The binder, a nanobody, covers a strand of the Burkholderiales host attachment protein, the loop leading into that strand, and the end of a nearby helix. Its framework lies against the loop, CDR1 and CDR2 meet the strand, and CDR3 reaches toward the helix.

Target sequence: MKPDLILVANAANARLYAHSTRERGLLMLDTLQAPESRLHSHELDTGPIGHERSDSRPGGVMLAPRMDAQHKRQLAFARQLAQRIDTALQTHAYGDVVLFAACPFLGKVKNALGADARKALRDAVPLDLTHFDGDELWHRVNNALRPGVGSAG

Starting nanobody: QVQLQESGGGLVQPGGSLRLSCAASGSTLSDYAMGWYRQAPGKQREQVATITRDGSTGYADSVKGRFTISRDNAKNTVYLQMNSLKPEDTAVYYCNAVGLGGDENGGNSWGQGTQVTVSS

All complexes here are computer models, and all outcomes are predictions drawn from them rather than measurements. Residues are numbered sequentially along each chain, not by an antibody scheme. Each mutant is made from, and compared with, the best design so far, called the parent sequence.

## Position 50: phenylalanine

With phenylalanine in place of Thr50 in CDR2, predicted affinity falls sharply. The threonine rests against Leu27 of the target strand, whereas the mutant cannot be placed reliably on the target. An aromatic ring often suits a leucine neighbor, but there may be too little room for one here.

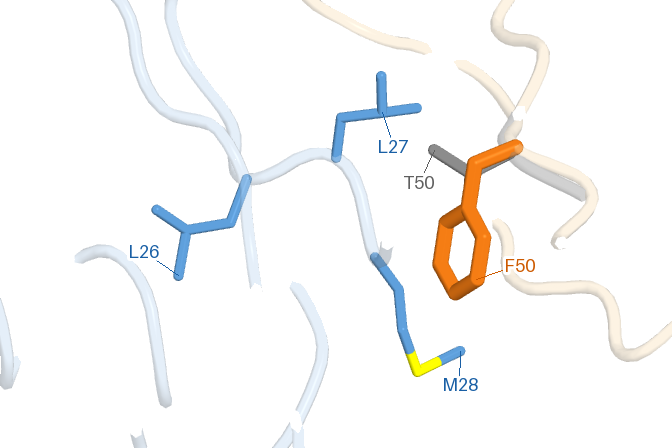
Phenylalanine in place of Thr50, overlaid on the parent's pose, with the old side chain gray, the new one orange, and target Leu26, Leu27 and Met28 blue. Only one of the repeated predictions is pictured each time, with dashes for its possible hydrogen bonds; only those that persist from model to model count as bonds in the text.

## Position 101: proline

Proline in place of Gly101 in CDR3 ranks far worse. The glycine only grazes target Thr91, and the mutant gives no trustworthy complex. With so little contact to lose, a plausible cause is that proline's ring restricts the shape of the loop.

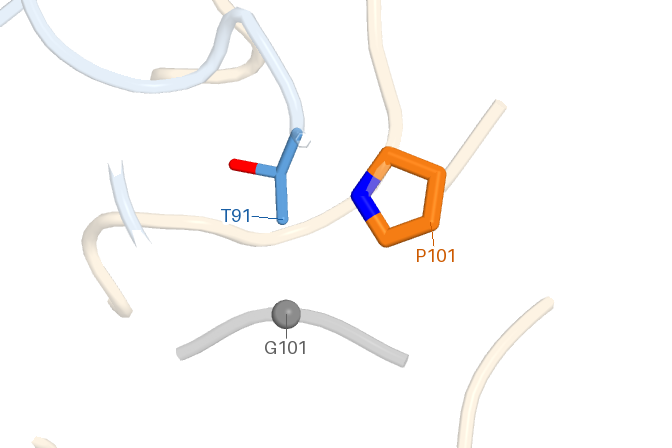
Proline in place of Gly101, overlaid on the parent's pose beside target Thr91.

## Position 33: valine

The mutant with valine in place of Ala33 in CDR1 is far inferior by the score. Alanine's methyl group sits against target Leu29, while with valine the binding arrangement becomes uncertain. Both are nonpolar, which suggests that the branched side chain is too bulky.

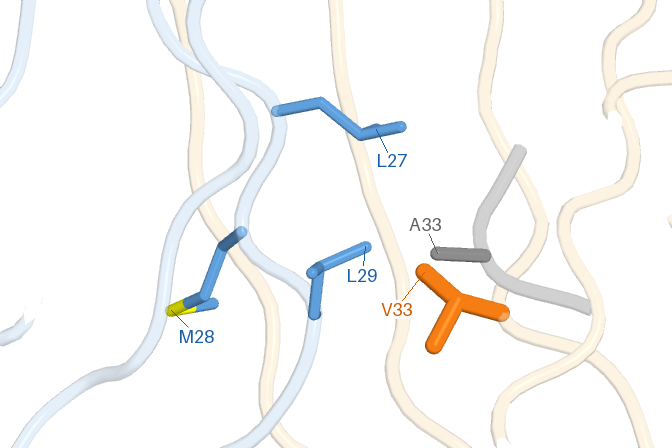
Valine in place of Ala33, with target Leu27, Met28 and Leu29.

## Position 108: glutamate

Glutamate in place of Asn108 in CDR3 brings a large fall in predicted affinity. The asparagine makes only glancing contact with target Pro3, and the mutant has no dependable placement. The added charge may be unwelcome, but the contacts do not explain the loss.

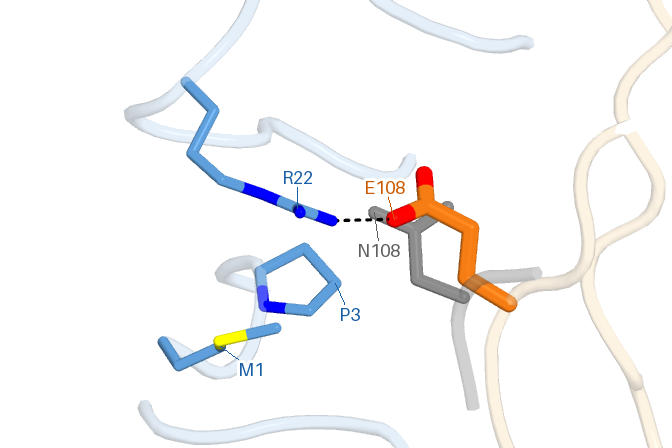
Glutamate in place of Asn108, with target Met1, Pro3 and Arg22.

## Position 56: tyrosine

Tyrosine in place of Ser56 in CDR2 ranks worse. Where serine hardly reaches target Met28, tyrosine lies against both Met28 and Thr31, and binder Gln47 gains packing with target Leu26. These gains leave the result unexplained, and show that more contact need not mean a better design.

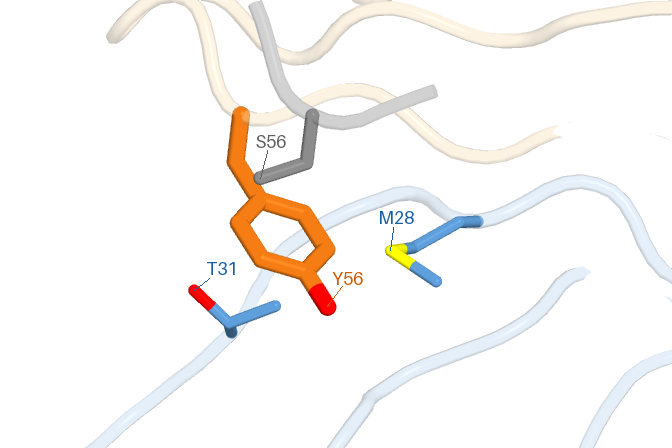
Tyrosine in place of Ser56, with target Met28 and Thr31.

## Position 99: leucine

With leucine in place of Gly99 in CDR3, predicted affinity rises, and this mutant becomes the parent sequence. The glycine backbone forms a hydrogen bond to target Tyr94, yet the leucine has no consistent target contact in this model. Elsewhere, binder Ser56 gains a hydrogen bond to target Thr31, and binder Lys64 a salt bridge with target Asp133. The benefit may be indirect, since replacing a flexible glycine can steady a loop or shift how the binder sits.

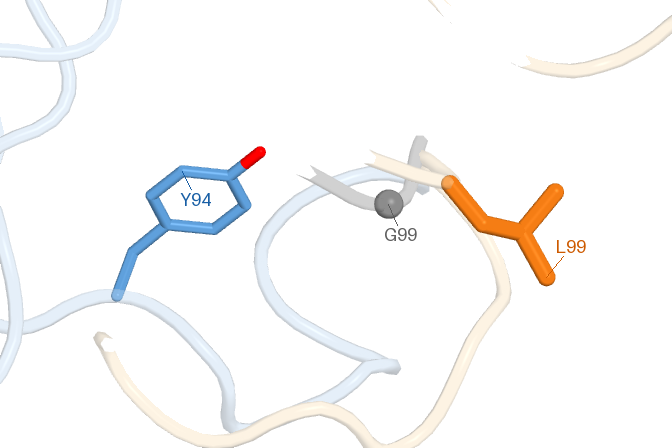
Leucine in place of Gly99, with target Tyr94.

## Position 53: tyrosine

Tyrosine in place of Arg53 in CDR2 is far inferior to the new parent sequence by the score. The arginine forms a salt bridge with target Asp30, although it also lies near the positive charge of target Arg84. The mutant yields no reliable complex, so losing the attraction may cost more than relieving the repulsion saves.

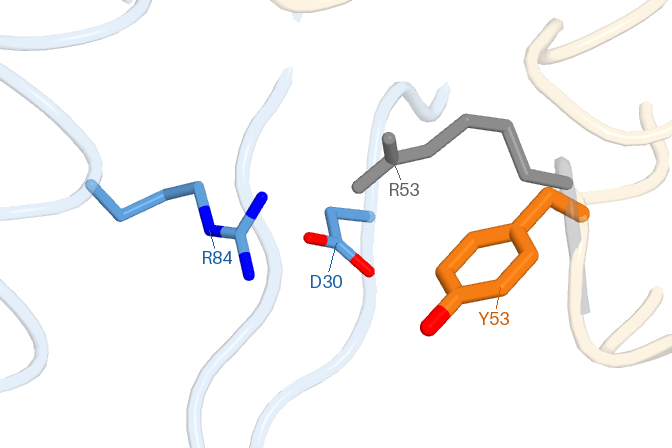
Tyrosine in place of Arg53, with target Asp30 and Arg84.

## Position 101: asparagine

Asparagine in place of Gly101 leaves predicted affinity about level, and the change is not kept. Glycine's faint touch on target Thr91 gives way to packing against Thr87 in the helix. This position can evidently hold a side chain, which supports the idea that proline's problem is its constrained backbone.

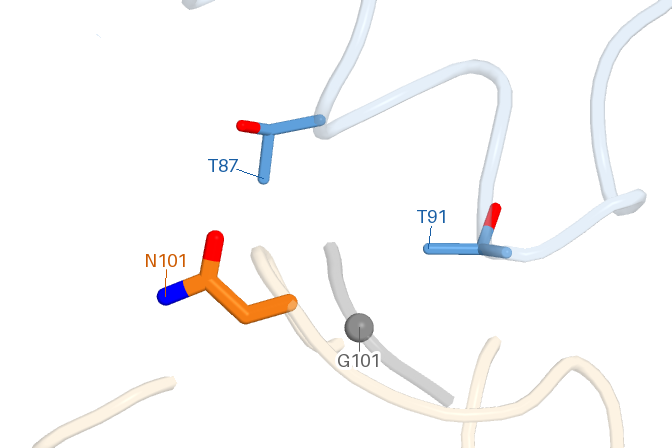
Asparagine in place of Gly101, with target Thr87 and Thr91.

## Position 33: proline

With proline in place of Ala33, the design ranks far worse. Alanine's contact with target Leu29 is replaced by no convincing arrangement at all. Like valine, proline is larger and may crowd the site, and it also removes a backbone hydrogen bond donor.

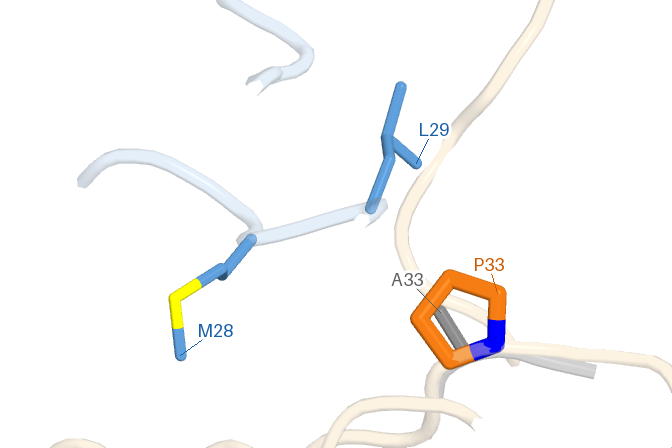
Proline in place of Ala33, overlaid on the parent's pose beside target Met28 and Leu29.

## Position 54: valine

When valine stands in place of Asp54 in CDR2, predicted affinity falls steeply. The aspartate lies near target Asp30, so removing one of two negative charges might seem helpful, yet the mutant's position on the target becomes doubtful. The aspartate may support the CDR2 turn, a role that target contacts would not reveal.

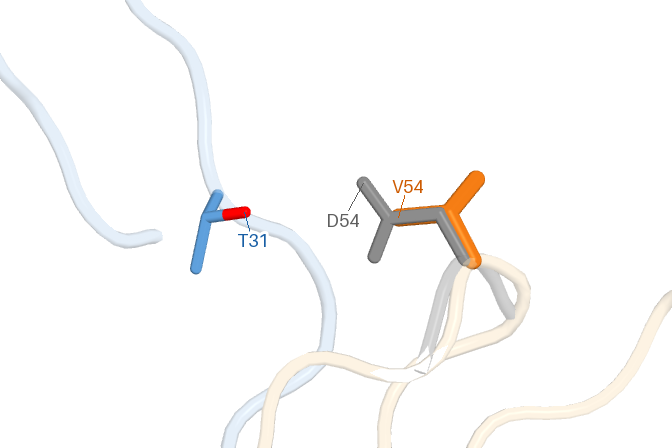
Valine in place of Asp54, with target Thr31.

## Position 102: lysine

Lysine in place of Gly102 in CDR3 is inferior by the score. Glycine brushes target Thr91, and the much longer lysine only skims Thr87 and Thr91. It may sacrifice a loop shape that glycine allows without earning a firm contact in return.

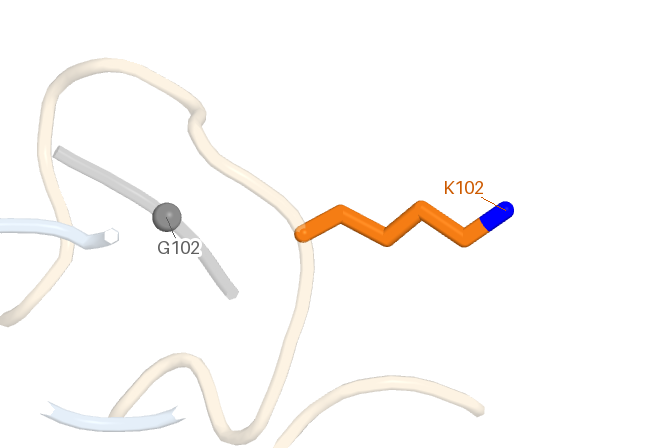
Lysine in place of Gly102, with the parent laid onto the mutant's pose and no target residue near enough to draw.

## Position 96: aspartate

Aspartate in place of Asn96, at the base of CDR3, ranks far worse. The asparagine lightly touches target Leu27, and the mutant's complex is too uncertain to interpret. Because the two side chains are nearly the same size, the likely fault is a charge near a nonpolar surface or the loss of the amide's hydrogen bond donor.

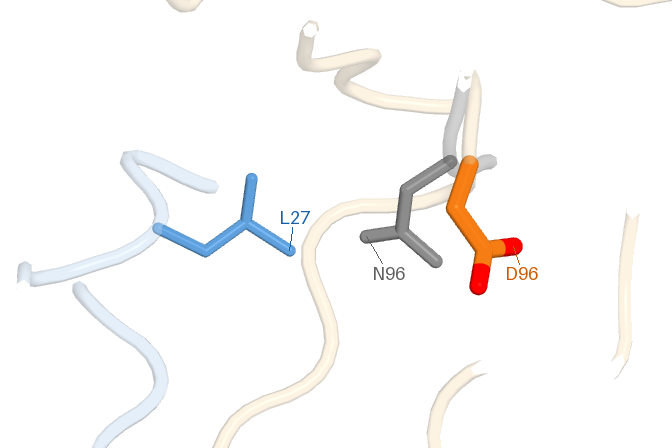
Aspartate in place of Asn96, overlaid on the parent's pose beside target Leu27.

## Position 54: tryptophan

With tryptophan in place of Asp54, predicted affinity falls a long way. The like-charge pairing with target Asp30 is removed, but again no credible complex emerges. Two hydrophobic residues of very different sizes fare alike, suggesting that aspartate's polarity or structural role matters more than the apparent repulsion.

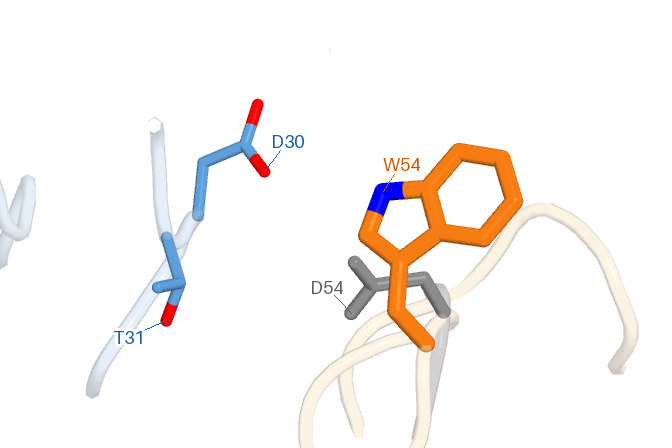
Tryptophan in place of Asp54, with target Asp30 and Thr31.

## Position 100: isoleucine

Isoleucine in place of Leu100 in CDR3 is superior by the score and joins Leu99 in the parent sequence. Leu100 leans on target Leu29 and Arg84. Isoleucine keeps the Leu29 contact, while its backbone forms a hydrogen bond to Arg84. Branching closer to the backbone may adjust the loop while preserving the hydrophobic match.

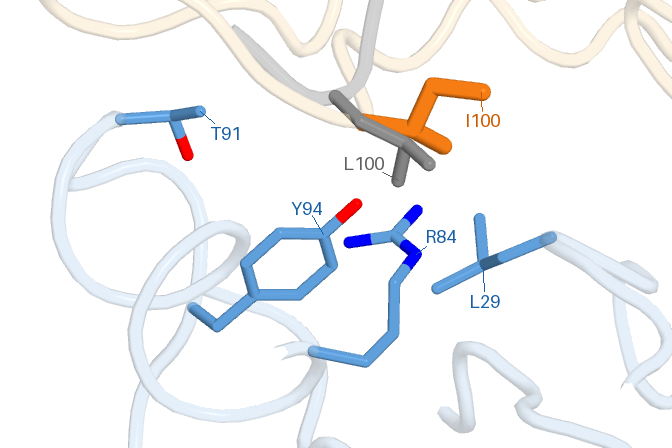
Isoleucine in place of Leu100, with target Leu29, Arg84, Thr91 and Tyr94.

## Position 106: serine

The mutant with serine in place of Gly106 in CDR3 ranks worse. Glycine shares a backbone-to-backbone hydrogen bond with target Thr91, whereas serine keeps no stable contact with the target. That bond probably depends on a conformation or close approach that is easier without a side chain.

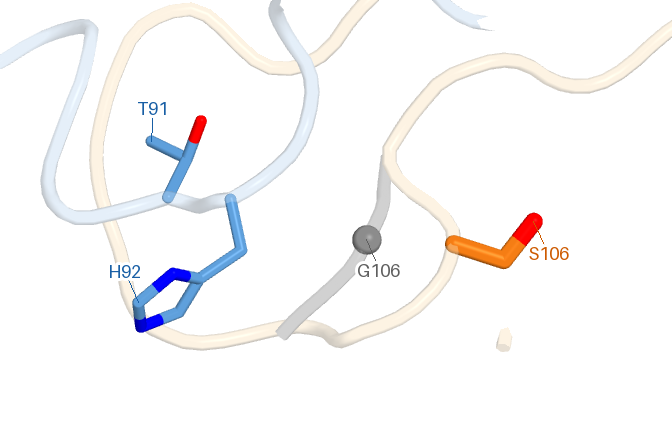
Serine in place of Gly106, with target Thr91 and His92.

## Position 105: leucine

With leucine in place of Asn105 in CDR3, predicted affinity rises, and the change is kept. Asparagine rests on target His92, while leucine covers both His92 and Thr91. A nonpolar side chain plausibly suits the histidine ring and threonine methyl group, and it sheds water more easily than an amide.

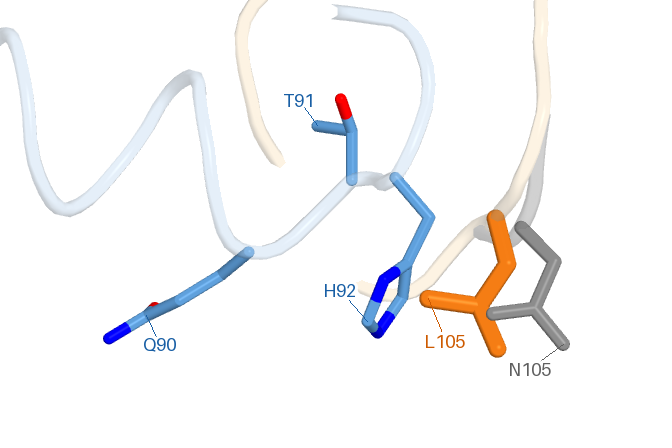
Leucine in place of Asn105, with target Gln90, Thr91 and His92.

## What this target wants from a binder

The best design carries leucine in place of Gly99, isoleucine in place of Leu100 and leucine in place of Asn105. It ranks far better than the start, and its interface is modeled with confidence.

Final nanobody: QVQLQESGGGLVQPGGSLRLSCAASGSTLSDYAMGWYRQAPGKQREQVATITRDGSTGYADSVKGRFTISRDNAKNTVYLQMNSLKPEDTAVYYCNAVLIGGDELGGNSWGQGTQVTVSS

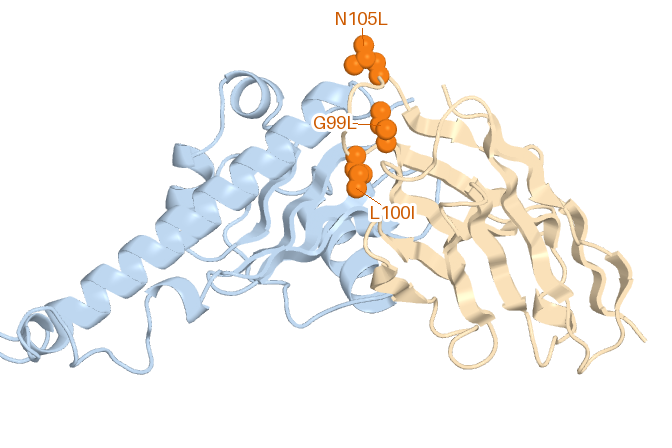
The whole final complex, with the target pale blue, the binder pale orange and the changed side chains as orange spheres.

The predictions favor aliphatic side chains at selected CDR3 positions. In the final model, binder Val98 meets target Leu27 and Tyr94, Ile100 meets target Leu29, and Leu105 covers target Thr91 and His92. Binder Leu99 now also lies against Thr91 and has a backbone hydrogen bond to Tyr94. The Ile100 bond to target Arg84 and the Arg53 salt bridge to target Asp30 no longer appear, so explanations resting on single bonds deserve caution.

The framework holds the target loop from Thr21 to Leu26 through binder Tyr37, Gln44 to Gln47, and Trp110, using packing and backbone hydrogen bonds. No mutant tests these positions.

Elsewhere in the binder, the predictions favor small residues facing the strand (Ala33, Thr50 and Ser56), the charged pair Arg53 and Asp54, neutral amides at Asn96 and Asn108, and glycine at 102 and 106. They argue against extra bulk along the strand, proline at 33 or 101, negative charge at 96 or 108, and hydrophobic replacements for Asp54.